A leucine in an exposed strand, set between a histidine and glutamates, was the most distinctive residue of this site on Prp, a ribosomal processing cysteine protease from Caldicellulosiruptor. The binder was a nanobody. All structures and binding effects described here were inferred by computation, and none was observed.

Target sequence: MIEATFLKSRKKGYYKITVKGHSHFAPKGKDIVCSAVSSIVLANVNGCIEILKAEHLLEQKEGYLEFEVLNNNEEVTKGCSLLLQTACLALKEIESQYPKYVKVEVKEDEANI

Starting nanobody: QVQLQESGGGLVQAGDSLRLSCAASGRISSDAAMGWFRQAPGKEREFVAASFKRNFYADSVKGRFTISRNNAKNTVYLQMNSLKPEDTAVYYCVAAESKSLSLTRLDKLVDYWGQGTQVTVSS

A model of the two together, with the target as the first chain:
Amino acid sequence: MIEATFLKSRKKGYYKITVKGHSHFAPKGKDIVCSAVSSIVLANVNGCIEILKAEHLLEQKEGYLEFEVLNNNEEVTKGCSLLLQTACLALKEIESQYPKYVKVEVKEDEANI
Amino acid sequence: QVQLQESGGGLVQAGDSLRLSCAASGRISSDAAMGWFRQAPGKEREFVAASFKRNFYADSVKGRFTISRNNAKNTVYLQMNSLKPEDTAVYYCVAAESKSLSLTRLDKLVDYWGQGTQVTVSS
Repeated sequence: MIEATFLKSRKKGYYKITVKGHSHFAPKGKDIVCSAVSSIVLANVNGCIEILKAEHLLEQKEGYLEFEVLNNNEEVTKGCSLLLQTACLALKEIESQYPKYVKVEVKEDEANI
Repeated sequence: QVQLQESGGGLVQAGDSLRLSCAASGRISSDAAMGWFRQAPGKEREFVAASFKRNFYADSVKGRFTISRNNAKNTVYLQMNSLKPEDTAVYYCVAAESKSLSLTRLDKLVDYWGQGTQVTVSS
């Protein structure tokens, strides 16, 4: 199972994604669920990094990705939030079609403000 | 013009502990990444640990090694517990002034390298 977790806060909007695990939908190289998740996540993460030039933390290895937007100006912060929300919507569609293989969570960093 | 000076290397037996220290001379931002790489004989340099907003570790050392940092002294430490013969290497202190950290690119982002300190773990 792939587990994707997004963090959001009132100040930053969506600012962090953690993706871990494997779908086990099919053998490596033929796993359309794994390929779809990877493509969506990397497209939006790379948009933050290469297009918006966001200051960031990135850790990426087999079966694990963690991306966090750091302290940036308002334009970059809002743009990264938009890209991460877009990734979240797409992953929730995959979760709805493949609920045994993908789980998506959104967590708020701030209590009830 | 930052110089990094490692200390604390040596010869120990498997299962022992060592603590490496690295003092920076010159001006380094408190926000800079500081950390450790190592190079075993005949192998390429590999990432060990970094301190930047939080701590990061290579999988091979996770749970055994702990990085810590004293910004007032411009010093980073590596506590190495449960040492194995595979940990034998020259350990290099590193620093990078980047405002971002990507662990897959960290060796290309390093601005300053120490001279290295030898750690030898005998069985």

Numbering is sequential along each chain, and substitutions always refer to the nanobody. At the start, its CDR3 paired backbone to backbone with target His56 and Leu58, while its Phe52, Phe56 and Leu101 gathered around target Leu57. Each round was built on, and compared with, the best design so far, called the template.

## Round 1: positions 56 and 103

With histidine in place of Phe56 and isoleucine in place of Leu103, the design performed about as well as the template in silico. The histidine ring still lay against target Leu57, and isoleucine kept both the backbone hydrogen bond to target Leu58 and the packing on Glu59. Similar shapes apparently did similar work, and the template stayed.

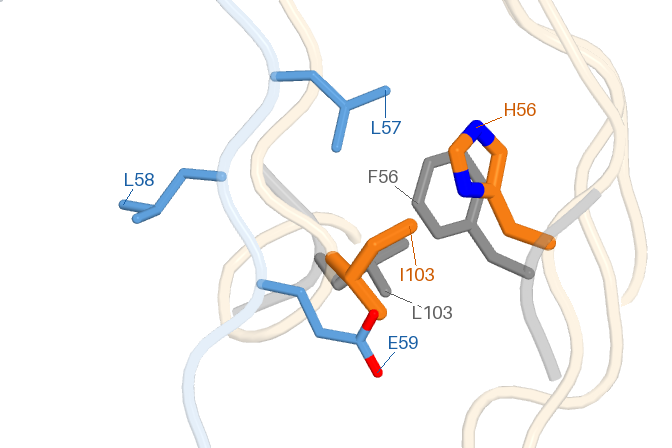
Histidine at 56 and isoleucine at 103 near target Leu57, Leu58 and Glu59, with old side chains gray, new ones orange and target residues blue. In every panel, a dashed line is a polar contact in that particular model; a bond that most other predictions lack is treated as absent in the text.

## Round 2: positions 53, 100 and 102

Phenylalanine in place of Lys53, tyrosine in place of Ser100 and arginine in place of Ser102 made binding less likely, by the model. No reliable pose emerged. Ser100 had nestled against target His56 and hydrogen-bonded to its backbone, where a ring may not fit, though the other substitutions could also have contributed.

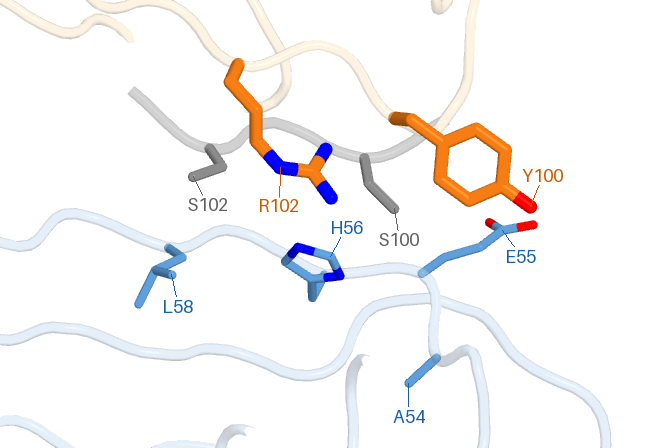
Tyrosine at 100 and arginine at 102, overlaid on the template's pose near target Glu55, His56 and Leu58.

## Round 3: positions 54, 99 and 102

A variant with tyrosine in place of Arg54, isoleucine in place of Lys99 and threonine in place of Ser102 underperformed in silico. Arg54 had formed salt bridges with target Glu66 and Glu68, and Lys99 had rested on target Glu55. Removing positive charge beside these acids may explain why the model could not place the variant.

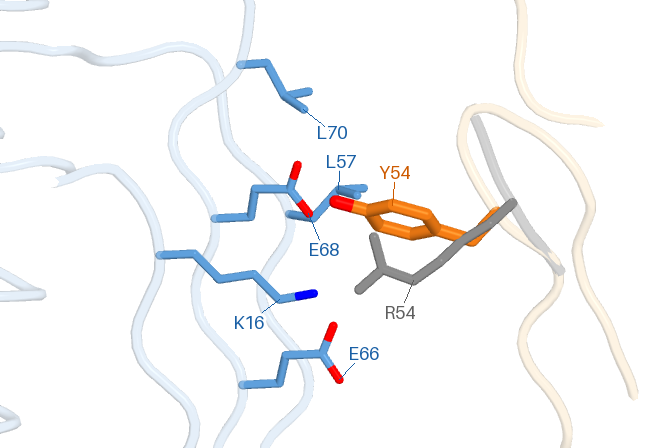
Tyrosine at 54, overlaid on the template's pose near target Lys16, Glu66 and Glu68.

## Round 4: positions 52 and 56

Leucine in place of Phe52 and arginine in place of Phe56 left the nanobody less likely to bind, by the model. Both CDR2 rings had covered target Leu57, with Phe52 also reaching Leu70. A smaller side chain and a charged one probably suited this hydrophobic patch poorly, and the pose became uncertain.

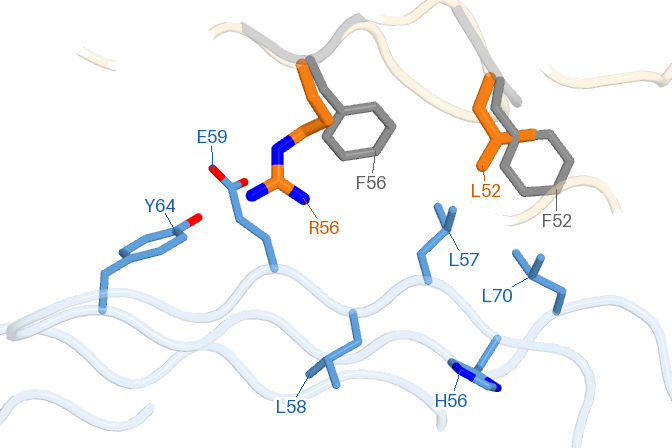
Leucine at 52 and arginine at 56, overlaid on the template's pose near target Leu57 and Leu70.

## Round 5: positions 100 to 102

Arginine in place of Ser100, aspartate in place of Leu101 and tryptophan in place of Ser102 together underperformed in silico, yielding no dependable complex. Leu101 had packed on target Leu57 while its backbone bonded to His56 and Leu58. A charge there, flanked by bulky newcomers, plausibly disrupted the pairing.

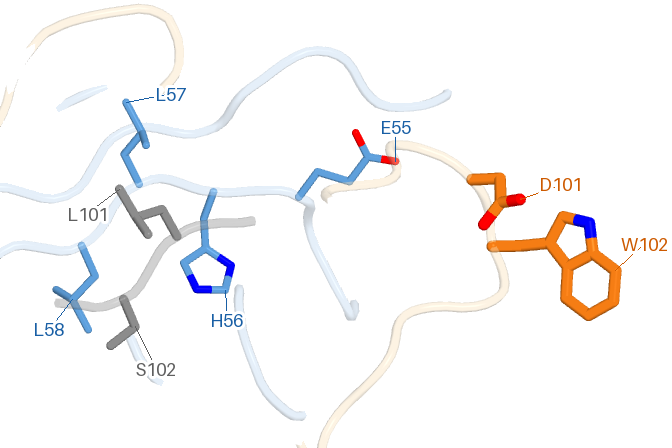
Aspartate at 101 and tryptophan at 102, overlaid on the template's pose near target His56, Leu57 and Leu58.

## Round 6: positions 56, 100 and 101

Given tyrosine in place of Phe56, leucine in place of Ser100 and phenylalanine in place of Leu101, the design was less likely to bind, by the model. Its placement was unresolved. Leucine could not offer serine's hydroxyl to target His56, and the larger rings may have crowded target Leu57.

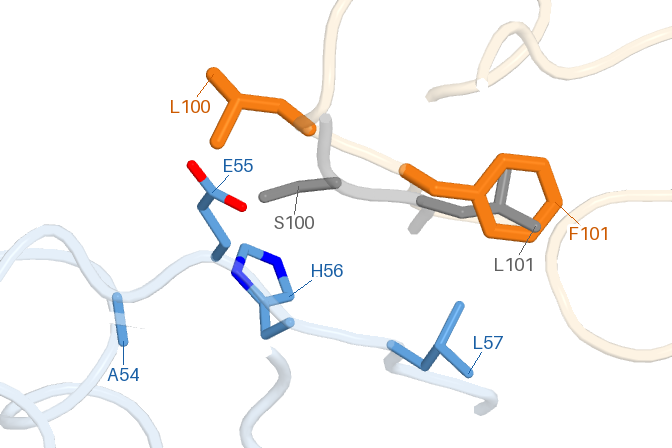
Leucine at 100 and phenylalanine at 101, overlaid on the template's pose near target Glu55, His56 and Leu57.

## Round 7: positions 59, 101 and 103

Serine in place of Asp59, phenylalanine in place of Leu101 and methionine in place of Leu103 left performance in silico about level. The backbone pairing survived, although Phe101 did not pack on target Leu57 and the salt bridge from position 59 to target Lys61 disappeared. Nanobody Arg54 traded target Glu68 for Glu59, perhaps compensating. The template stayed, but the result suggested that Phe101 alone did not explain round 6.

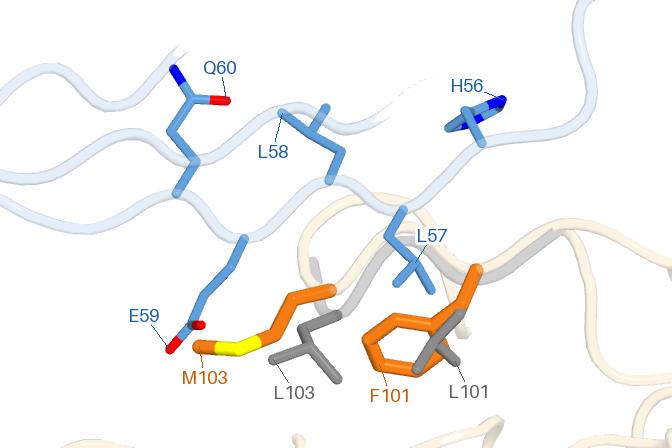
Phenylalanine at 101 and methionine at 103 along target His56 to Gln60.

## Round 8: positions 54, 101 and 103

The combination of phenylalanine in place of Arg54, valine in place of Leu101 and glutamine in place of Leu103 underperformed in silico. The model found no convincing arrangement. Phenylalanine could not replace arginine's salt bridges, and the shorter valine may have fallen short of target Leu57.

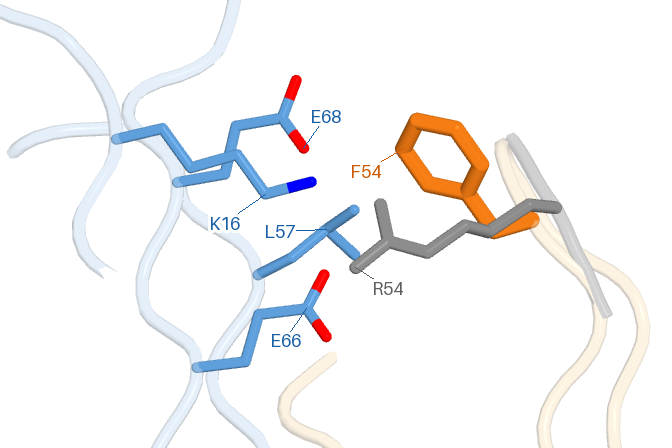
Phenylalanine at 54, overlaid on the template's pose near target Lys16, Glu66 and Glu68.

## Round 9: positions 100 and 103

Binding became less likely, by the model, with leucine in place of Ser100 and asparagine in place of Leu103. No trustworthy pose remained. A polar contact at target His56 had been made hydrophobic, and a hydrophobic side chain on target Glu59 made polar. Either could have been responsible.

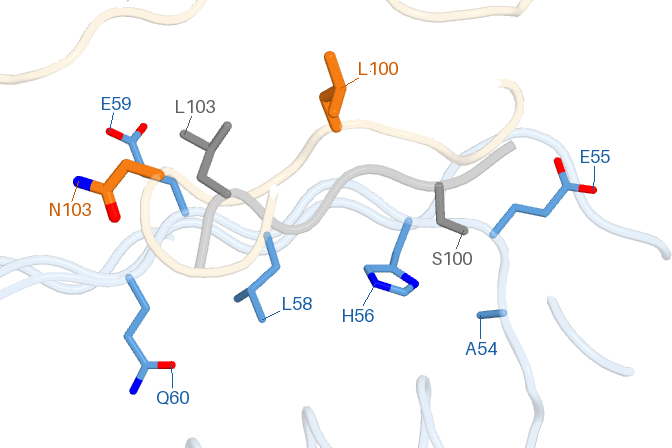
Leucine at 100 and asparagine at 103, overlaid on the template's pose near target His56, Leu58 and Glu59.

## Round 10: positions 100 and 101

Asparagine in place of Ser100 and tryptophan in place of Leu101 produced a design that underperformed in silico and lacked a well-defined pose. Asparagine can hydrogen-bond, but both side chains grew, possibly holding the loop away from target His56 and Leu57.

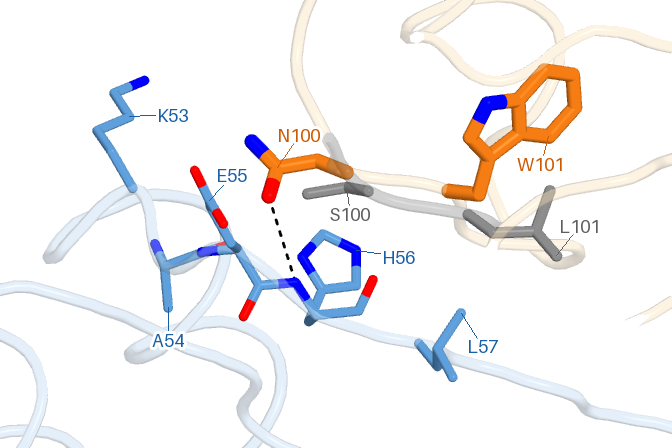
Asparagine at 100 and tryptophan at 101 near target Glu55, His56 and Leu57.

## Round 11: positions 31, 33 and 109

With asparagine in place of Asp31, valine in place of Ala33 and glutamine in place of Leu109, the design outperformed the template in silico. None of these CDR1 and CDR3 positions touched the target consistently, before or after, so direct contacts did not explain the gain. Nanobody Ser102 acquired a hydrogen bond to target His56, hinting at an indirect effect on the loop. All three substitutions entered the template.

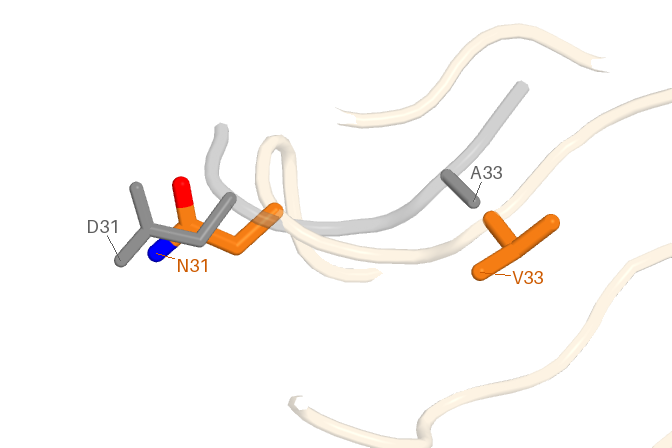
Asparagine at 31 and valine at 33, with no target residue close enough to be drawn.

## Round 12: positions 101, 104 and 105

Lysine in place of Leu101, glutamine in place of Thr104 and threonine in place of Arg105 made the design far less likely to bind, by the model. Thr104 had rested on target Gln60, and Arg105 had formed a salt bridge with target Glu50. With the pose in doubt, the cause was unclear, but charge beside target Leu57 was a suspect, as in round 5.

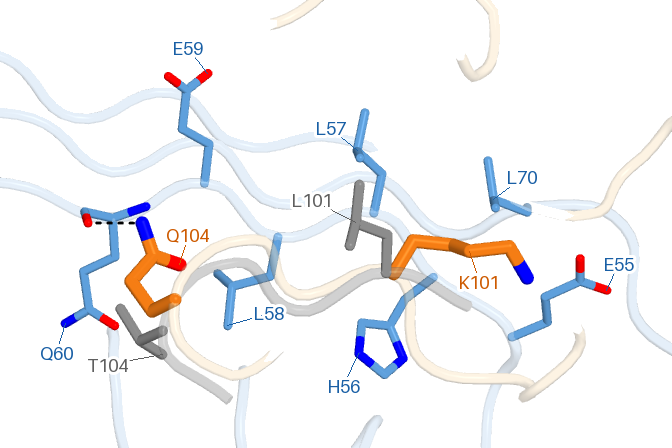
Lysine at 101 and glutamine at 104 near target Leu57, Glu59 and Gln60.

## Round 13: positions 103, 105 and 107

A design with isoleucine in place of Leu103, glutamate in place of Arg105 and glutamate in place of Asp107 was more likely to bind, by the model. Ile103 preserved the contacts with target Leu58 and Glu59, while neither new glutamate engaged the target steadily. The salt bridge to target Glu50 and Ser102's bond to target His56 both vanished, so the contacts left the improvement unexplained. This design became the template.

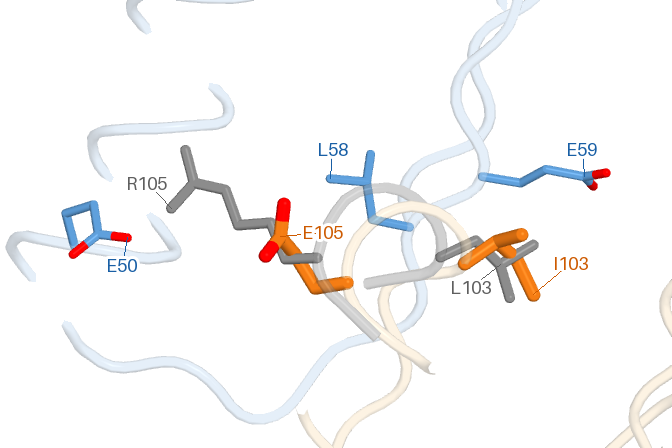
Isoleucine at 103 and glutamate at 105 with target Glu50, Leu58 and Glu59.

## Round 14: positions 54, 101 and 103

Tyrosine in place of Arg54, threonine in place of Leu101 and leucine in place of Ile103 underperformed by a wide margin in silico, with no credible pose. Leucine had served at 103 before. Suspicion therefore fell on losing arginine's salt bridge to target Glu66, or on putting a small polar residue against target Leu57.

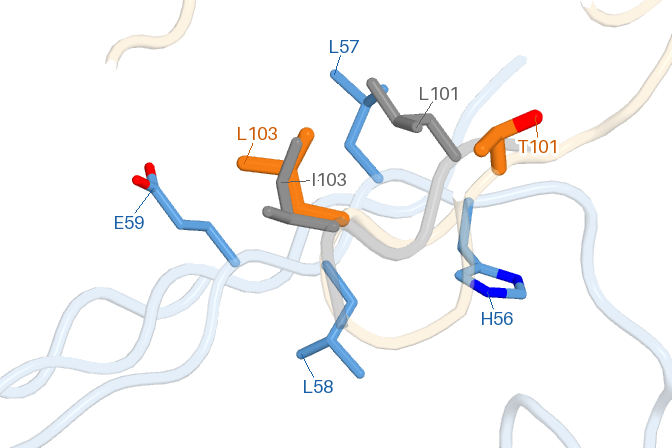
Threonine at 101 and leucine at 103, overlaid on the template's pose along target His56 to Glu59.

## Round 15: positions 53 and 59

The nanobody was much less likely to bind, by the model, with leucine in place of Lys53 and glutamate in place of Asp59. It could not be placed reliably. Its Lys53 had only grazed target Leu57, and glutamate retained the charge with which Asp59 had paired with target Lys61. These contacts did not account for so large a drop.

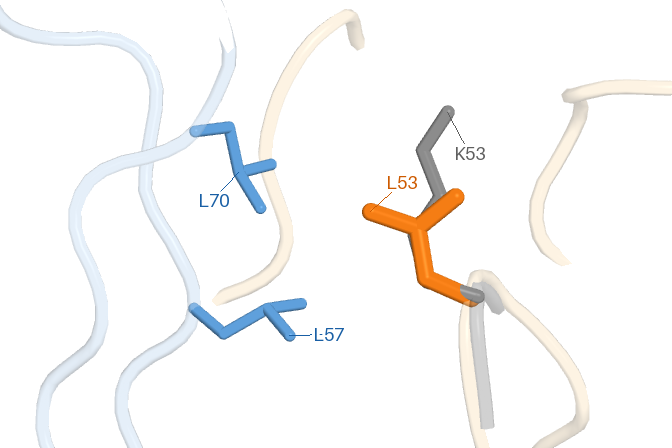
Leucine at 53, overlaid on the template's pose near target Leu57 and Leu70.

## Round 16: positions 54, 56 and 57

Leucine in place of Arg54, isoleucine in place of Phe56 and threonine in place of Tyr57 underperformed heavily in silico. Tyr57 had merely brushed target Glu59 and Lys61. Losing the charge facing target Glu66 and the flat ring on target Leu57 seemed likelier reasons for the indeterminate pose.

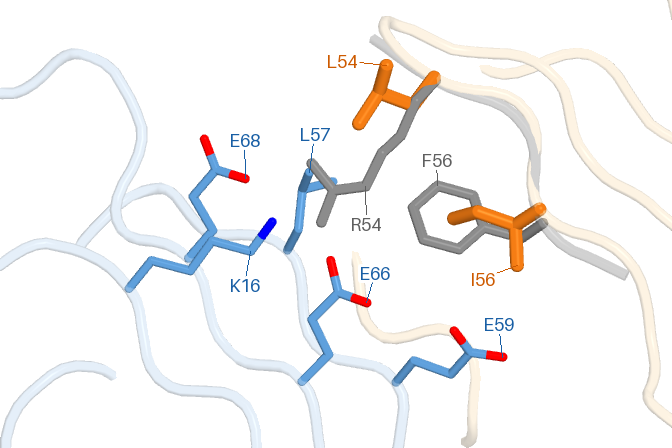
Leucine at 54 and isoleucine at 56, overlaid on the template's pose near target Leu57, Glu66 and Glu68.

## Round 17: positions 54, 56 and 99

With lysine in place of Arg54, tyrosine in place of Phe56 and tryptophan in place of Lys99, binding was far less likely, by the model. No clear pose formed, even with positive charge kept at 54. Lysine may have been a poor mimic of arginine, tyrosine's hydroxyl may have suited target Leu57 badly, or tryptophan may have crowded target Glu55.

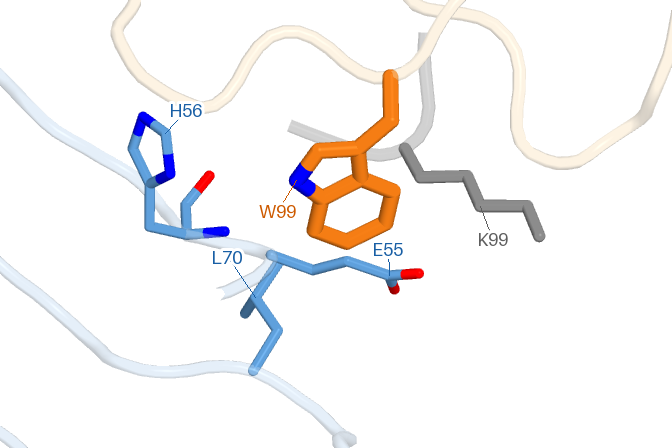
Tryptophan at 99, overlaid on the template's pose near target Glu55, His56 and Leu70.

## Round 18: positions 100 and 101

Glycine in place of Ser100 and methionine in place of Leu101 greatly underperformed in silico, leaving the pose uncertain. Glycine removed the hydroxyl beside target His56, and both residues added flexibility where the backbones had paired. Bulk alone therefore could not explain every setback in this segment.

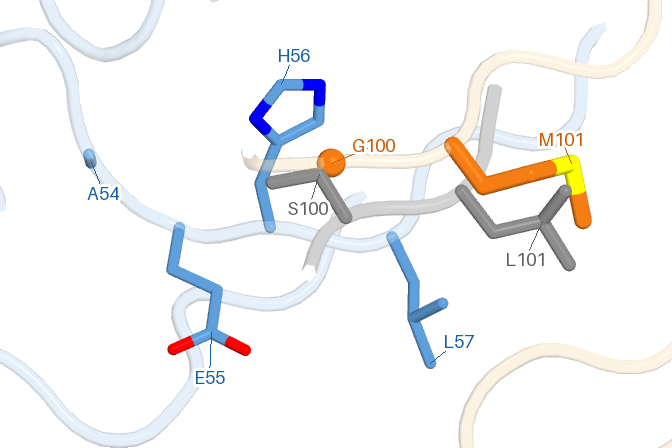
Glycine at 100 and methionine at 101 near target Glu55, His56 and Leu57.

## Round 19: positions 53 and 104

With glycine in place of Lys53 and leucine in place of Thr104, the design far outperformed the template in silico. The pose shifted. Gly53 lay lightly against target Leu70 and Asn71, and Leu104 packed on target Glu59, whereas threonine had only skimmed Gln60. Nanobody Asn31 now packed on and hydrogen-bonded to target Glu55, and Phe52 moved from target Leu57 to Glu55. The salt bridges to target Glu66 and Lys61 were lost. Glycine may have made room while leucine added contact surface, but their effects were not separated. Both were kept.

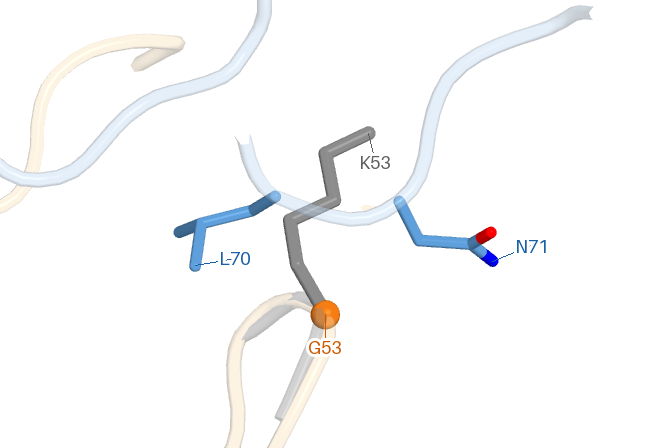
Glycine at 53 near target Leu70 and Asn71, with the previous binder overlaid on the new pose.

## What the predictions favored

The best design came from round 19 and carried the substitutions of rounds 11, 13 and 19. It was far more likely to bind than the starting nanobody, by the model, although its interface was predicted with only moderate confidence.

Final nanobody: QVQLQESGGGLVQAGDSLRLSCAASGRISSNAVMGWFRQAPGKEREFVAASFGRNFYADSVKGRFTISRNNAKNTVYLQMNSLKPEDTAVYYCVAAESKSLSILELEKQVDYWGQGTQVTVSS

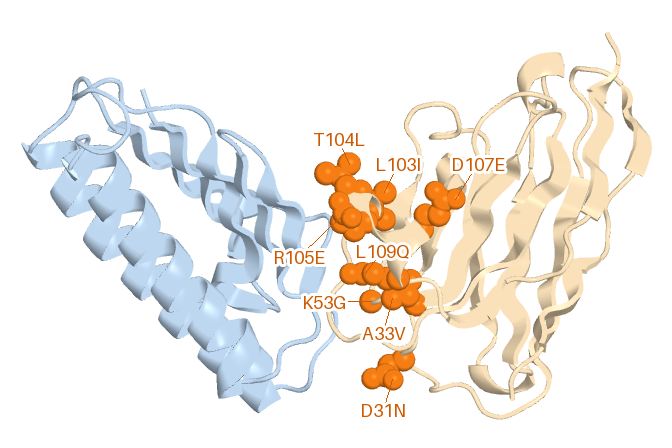
The final complex, with the target pale blue, the binder pale orange and side chains that differ from the start as orange spheres.

The predictions favored a CDR3 lying along target Glu55 to Glu59. Nanobody Lys99 rested on Glu55, small polar Ser100 hydrogen-bonded to His56, and hydrophobic Leu101 covered Leu57 while pairing with the His56 and Leu58 backbone. Target Glu59 took hydrogen bonds from Ser102 and the Ile103 backbone, along with packing from Leu104.

Around this core, the model favored CDR2 rings at 52 and 56 over target Glu55, Leu57 and Leu70, with glycine at 53. Arginine at 54 paired with target Glu68 despite nearby Lys16, and asparagine at 31 bonded to target Glu55. Salt bridges to target Glu50, Lys61 and Glu66 appeared dispensable.

Because substitutions always came in groups, the warnings remained inferences. The predictions argued against replacing nanobody Ser100 or Arg54, putting charged or polar side chains at 101 or 103, and giving up the rings at 52 and 56.